# An antibody Fv against a flavin reductase family protein

The starting design was an antibody Fv modelled against a flavin reductase family protein from the Terrabacteria group, lying across several of its strands and the neighbouring loops. All structures and effects described here came from computation, not measurement.

Target: MPGGAVDTTREFRNAMGRFATGITVVSTQVDGKVHGMTANGFMSVSLSPRLVLVSIREEARIRGLLERSGTYGVSVLSRGHRLVSDHFAGRRGAPPPDGFVELEGVPVVADALTHLAARIVAIHPAGDHLLYLGEVLDFAERQGEPLIFHGGRYRELGAETDARVIWHELSNTWF

Starting design: VH: EVQLVESGGGLVQPGGSLRLSCAASGYTSNKGIIHWVRQAPGKGLEWVARVTQDSGETSYNQKFKGRFTLSVDNSKNTAYLQMNSLRAEDTAVYYCARGTLRWWGQGTLVTVSS VL: DIQMTQSPSSLSASVGDRVTITCRSSQSLSTWVIPNYLHWYQQKPGKAPKLLIYTFSNLASGVPSRFSGSGSGTDFTLTISSLQPEDFATYFCSQDNFLSSTFGQGTKVEIK

Heavy- and light-chain residues carry the prefixes H: and L: and are numbered sequentially along each chain; target residues have no prefix.

CDR-L1 ran alongside the target strand from Arg119 to Ile123, while CDR-L2 hydrogen-bonded to the helical backbone at Arg68 and Ser69. Salt bridges joined H:Arg50 to Glu135, H:Asp54 to Arg50, H:Arg98 to Glu104 and Asp138, and L:Asp96 to Arg119.

## 1. L:Pro35 to Val and L:Asn97 to Tyr

Predicted binding was stronger with these substitutions. In CDR-L1, valine kept proline's packing against Val121, Ala122 and Ile123 and added a backbone hydrogen bond with Val121. Proline has no amide hydrogen, so replacing it plausibly improved strand pairing. In CDR-L3, L:Tyr97 gave up a backbone bond to Arg119 and only grazed Val121. Neither substitution was tested alone, and both were carried forward.

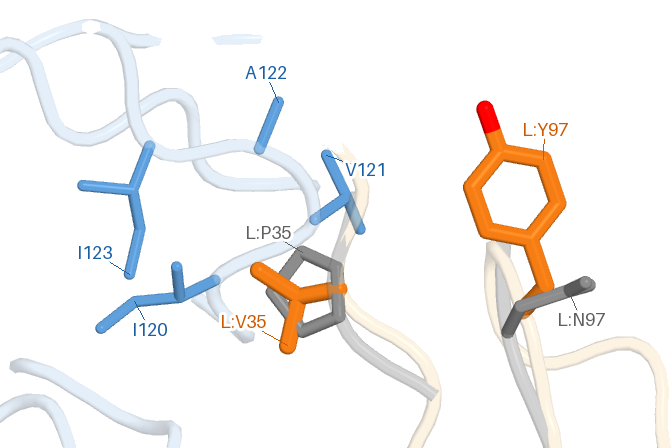
L:Pro35 to Val and L:Asn97 to Tyr near Ile120 to Ile123, with old side chains gray, new ones orange and target residues blue. In every panel, a dashed line is a polar contact in that particular model; the text counts only contacts that most of the models share.

## 2. H:Thr100 to Asn and L:Val33 to Glu

This mutant had much weaker predicted binding than the best design so far. In CDR-H3, threonine had touched Arg119 and Leu137, but asparagine retained only Arg119. L:Glu33, in CDR-L1, preserved the backbone bond with Ile123. Both substitutions added polarity near hydrophobic residues, and either could have been costly.

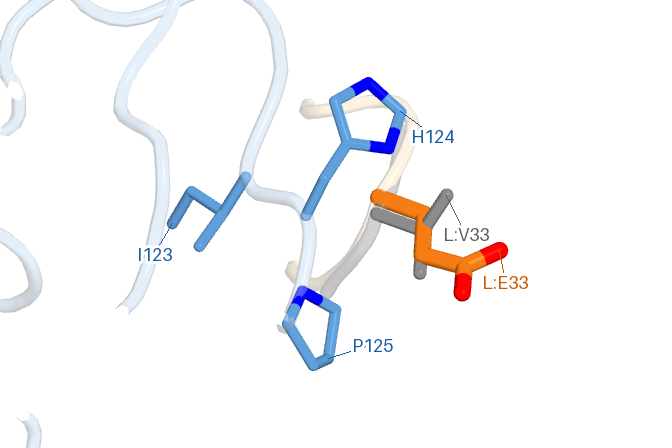
L:Val33 to Glu near Ile123, His124 and Pro125.

## 3. L:Thr31 to Val

Predicted binding became far weaker, and the model could not place the mutant reliably. This CDR-L1 threonine had only brushed Ile123, so its contacts did not explain the cost of exchanging a hydroxyl for a methyl group.

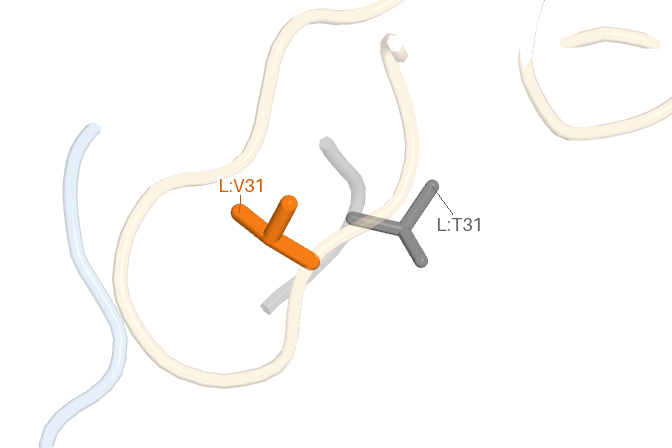
L:Thr31 to Val laid onto the earlier pose, with no target residue close enough to draw.

## 4. H:Glu57 to Gly and L:Asn58 to Pro

The pair left predicted binding much weaker, with no dependable pose. The CDR-H2 glutamate had hydrogen-bonded to Ser48 and rested against Ser48 and Pro49; the CDR-L2 asparagine had bonded to the Arg68 backbone. Neither glycine nor proline has a side chain capable of such hydrogen bonds, and both can disturb a loop's shape.

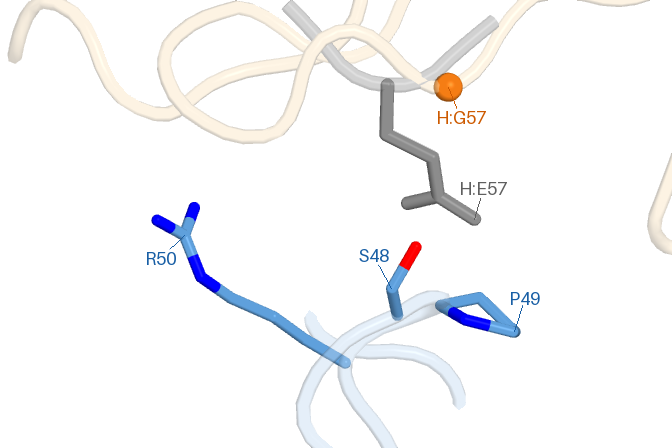
H:Glu57 to Gly near Ser48, Pro49 and Arg50.

## 5. H:Asp54 to Met and L:Leu99 to Arg

Much weaker binding was predicted for this combination. Methionine in CDR-H2 lost the salt bridge to the target's Arg50. In CDR-L3, leucine had packed against Arg119 and Leu137, whereas arginine scarcely reached Arg119 and Glu135. The loss of a charge pair and of nonpolar packing may both have contributed.

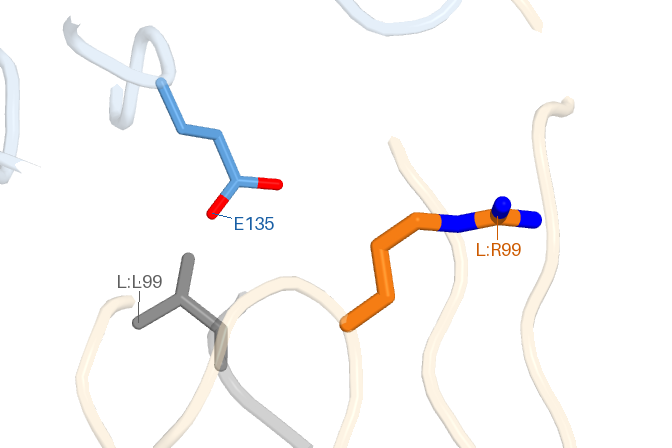
L:Leu99 to Arg near Glu135, with the old binder laid onto the new pose.

## 6. L:Thr55 to Ser

Predicted binding was essentially unchanged. Serine kept this CDR-L2 position's hydrogen bond to the Ser69 backbone but lost its packing there, suggesting that the hydroxyl mattered more than the methyl group. Threonine was retained.

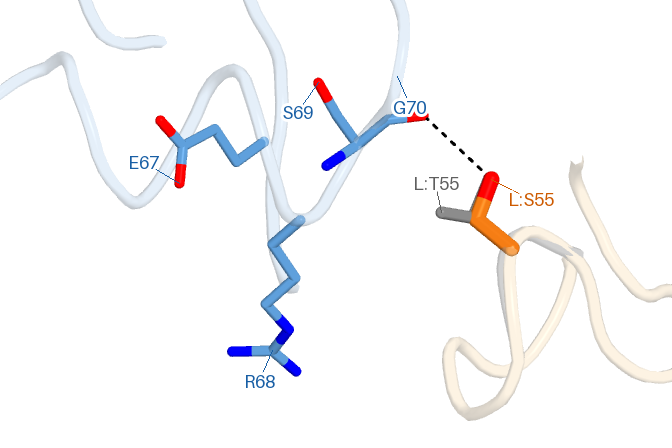
L:Thr55 to Ser beside Glu67 to Gly70.

## 7. H:Asp54 to Tyr

Tyrosine made predicted binding far weaker. Its ring lay against the target's Arg50 but could not reproduce aspartate's salt bridge. As in mutant 5, a neutral residue fared poorly here, pointing to a need for the negative charge.

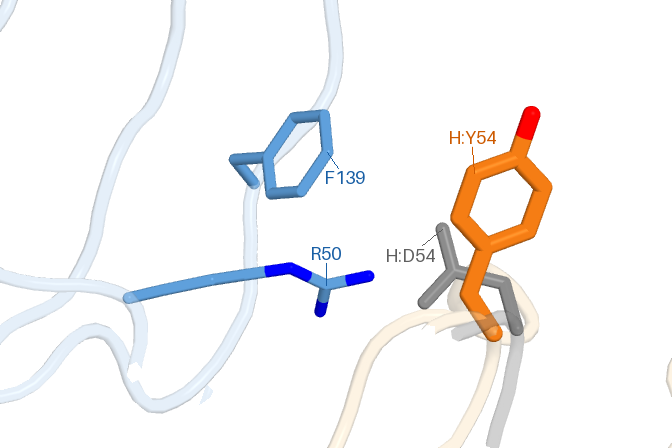
H:Asp54 to Tyr near Arg50 and Phe139.

## 8. L:Trp32 to Gly and L:Tyr37 to Ser

Together, these CDR-L1 substitutions gave stronger predicted binding. Tryptophan had covered Ile123, Pro125 and Leu130, and tyrosine had hydrogen-bonded to the backbones of Gly70 and Ile120. Their small replacements made only glancing contacts, although L:Val33 now reached His124. The loop may have settled more easily without the rings, but the contacts did not clearly explain the gain. Both were carried forward.

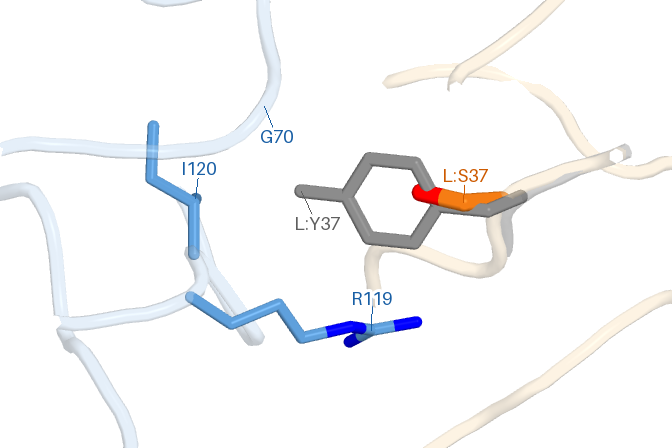
L:Tyr37 to Ser near Gly70, Arg119 and Ile120.

## 9. H:Thr100 to Ile

Predicted binding grew stronger with isoleucine. It kept the contact with Leu137 and released Arg119, which gained a hydrogen bond from L:Ser37; L:Val33 also packed against Ile123. A wholly nonpolar side chain probably suited Leu137 better, consistent with asparagine losing that contact in mutant 2. Isoleucine joined the best design so far.

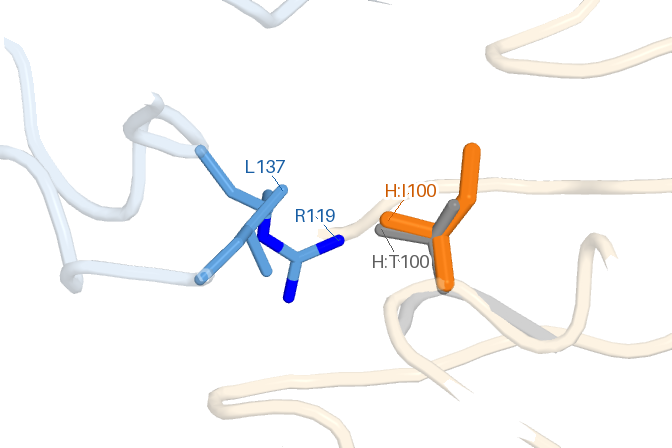
H:Thr100 to Ile near Arg119 and Leu137.

## 10. L:Asn58 to Tyr

This mutant's predicted binding was much weaker. The ring spread over Glu67, Ser69 and Gly70, but the hydrogen bond to the Arg68 backbone disappeared, and L:Val35 lost contact with Ile120 and Ala122. Added bulk apparently could not substitute for a well-placed amide.

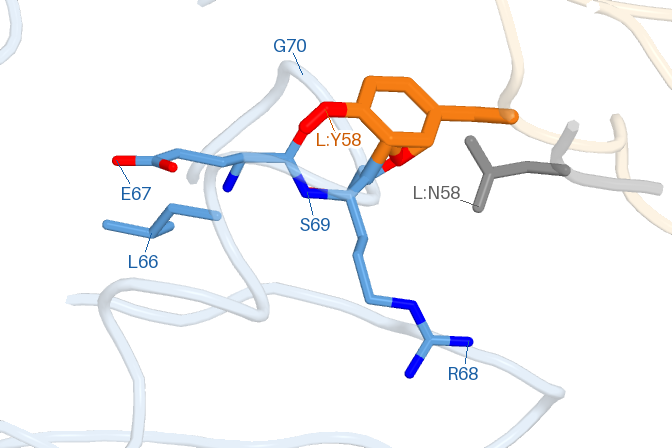
L:Asn58 to Tyr beside Leu66 to Gly70.

## 11. H:Ile33 to Thr and H:Glu57 to Tyr

The two substitutions led to far weaker predicted binding. Position H:33, in CDR-H1, only skimmed the target before and after. H:Tyr57 still rested on Ser48 and Pro49 but lacked glutamate's hydrogen bond, and H:Ser29 lost its bond to the Phe139 backbone. These polar losses were a plausible cause, though the substitutions' effects could not be separated.

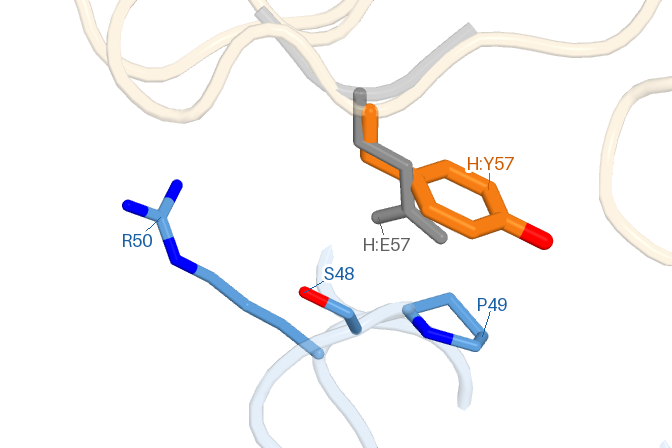
H:Glu57 to Tyr near Ser48, Pro49 and Arg50.

## 12. L:Asn58 to Asp

Binding was predicted to be weaker. Although similar in size to asparagine, aspartate lost the bond to the Arg68 backbone and sat near the target's Asp31. The absence of a side-chain hydrogen-bond donor, together with charge repulsion, probably accounted for the decline.

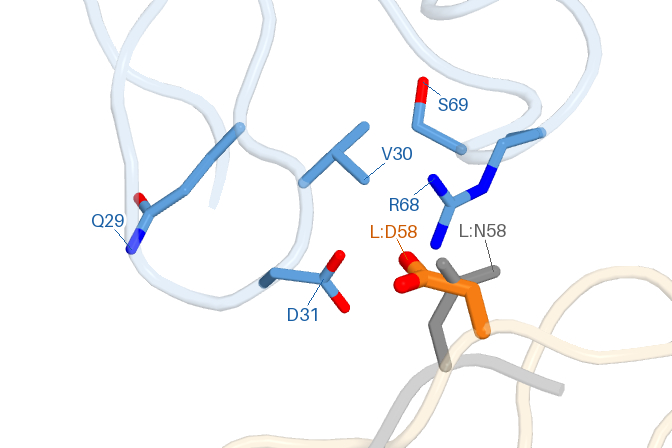
L:Asn58 to Asp near Gln29, Val30, Asp31, Arg68 and Ser69.

## 13. H:Tyr27 to Asn and H:Arg98 to Tyr

Predicted binding ended up much weaker. Position H:27, in CDR-H1, was peripheral with either residue. In CDR-H3, tyrosine still touched Glu104 but forfeited arginine's salt bridges to Glu104 and Asp138. Leaving this acidic patch without its counter-charge was the likelier cause, though it was not tested alone.

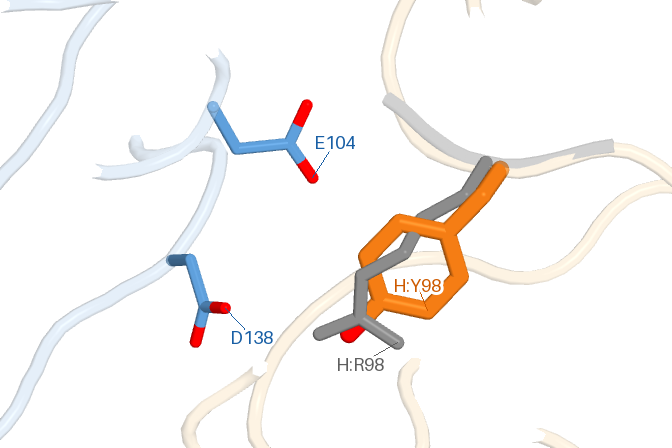
H:Arg98 to Tyr near Glu104 and Asp138.

## 14. L:Thr55 to Phe

With phenylalanine, predicted binding was far weaker. The hydrogen bond to Ser69 vanished and the ring lay instead against Pro125 and Leu130, while H:Ser29 lost its bonds to Asp138 and Phe139. Such distant changes suggested a shifted pose. Since serine had been tolerated, the position appeared to favor a small hydroxyl-bearing residue.

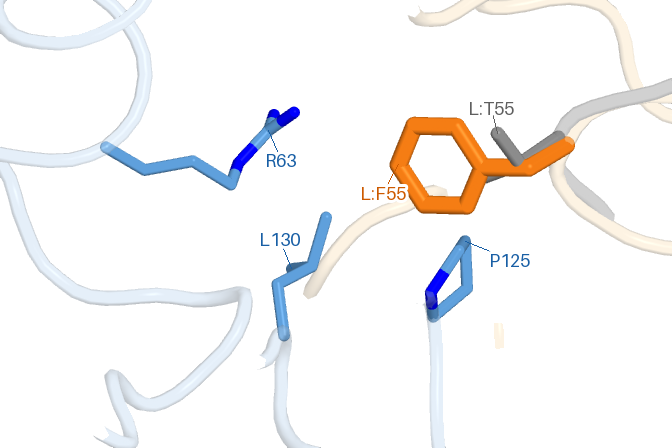
L:Thr55 to Phe near Arg63, Pro125 and Leu130, with the old binder laid onto the new pose.

## 15. H:Glu57 to Ser

This single substitution gave weaker predicted binding. Serine hardly reached Ser48, losing both the hydrogen bond and the packing against Pro49. Glutamate seemed to supply length as well as a hydrogen-bond acceptor, a combination also missing from glycine and tyrosine in the earlier mutants.

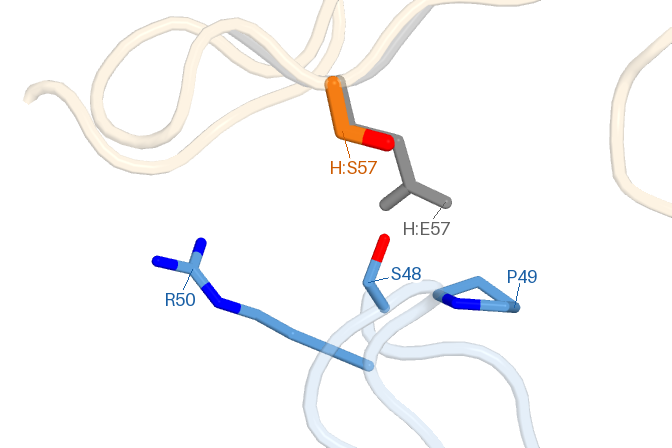
H:Glu57 to Ser near Ser48, Pro49 and Arg50.

## 16. H:Gly32 to Leu and L:Val35 to Trp

Weaker predicted binding followed these substitutions. In CDR-H1, leucine pressed against Glu104 and Asp138, which glycine had largely left free, and H:Arg98 lost its salt bridge to Asp138. Tryptophan kept the backbone bond with Val121 and reached Glu67, but lost Ala122. Either larger residue may have crowded its neighbours.

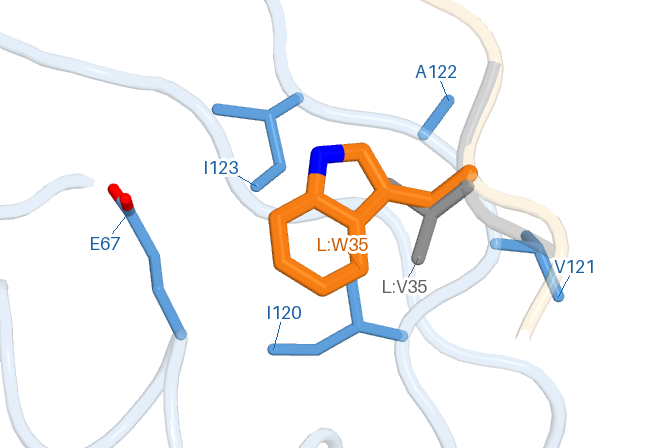
L:Val35 to Trp near Glu67 and Ile120 to Ile123.

## The final design and what the target favors

Mutant 9 was the best design overall, with a confidently modelled interface and much stronger predicted binding than the start. It carried L:Gly32, L:Val35, L:Ser37, L:Tyr97 and H:Ile100.

Final design: VH: EVQLVESGGGLVQPGGSLRLSCAASGYTSNKGIIHWVRQAPGKGLEWVARVTQDSGETSYNQKFKGRFTLSVDNSKNTAYLQMNSLRAEDTAVYYCARGILRWWGQGTLVTVSS VL: DIQMTQSPSSLSASVGDRVTITCRSSQSLSTGVIVNSLHWYQQKPGKAPKLLIYTFSNLASGVPSRFSGSGSGTDFTLTISSLQPEDFATYFCSQDYFLSSTFGQGTKVEIK

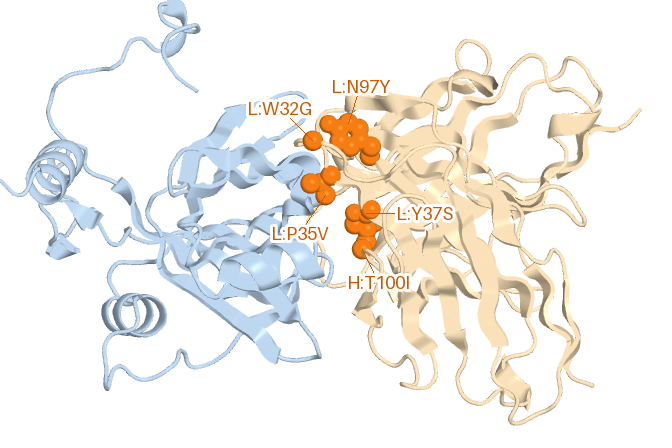
The final complex, with the target pale blue, the binder pale orange and side chains that differ from the start as orange spheres.

The predictions favored a CDR-L1 that paired its backbone with Val121 and Ile123, using valines at L:33 and L:35, with small residues at L:32 and L:37 preferred as a pair. Leu137 was best met by a nonpolar side chain at H:100.

Around these contacts, the models favored complementary charges: aspartate at H:54 for Arg50, and arginine at H:98 for Glu104 and Asp138. The salt bridges from H:Arg50 to Glu135 and L:Asp96 to Arg119 persisted but were not tested by substitution. At the edges, the preferred residues were glutamate at H:57 for Ser48, threonine or serine at L:55 for Ser69, and asparagine at L:58 for Arg68.

The predictions argued against replacing these polar residues with aromatic rings, placing a negative charge near Asp31, or exchanging L:Thr31 for valine. Extra packing did not make up for a lost hydrogen bond or salt bridge at those polar positions.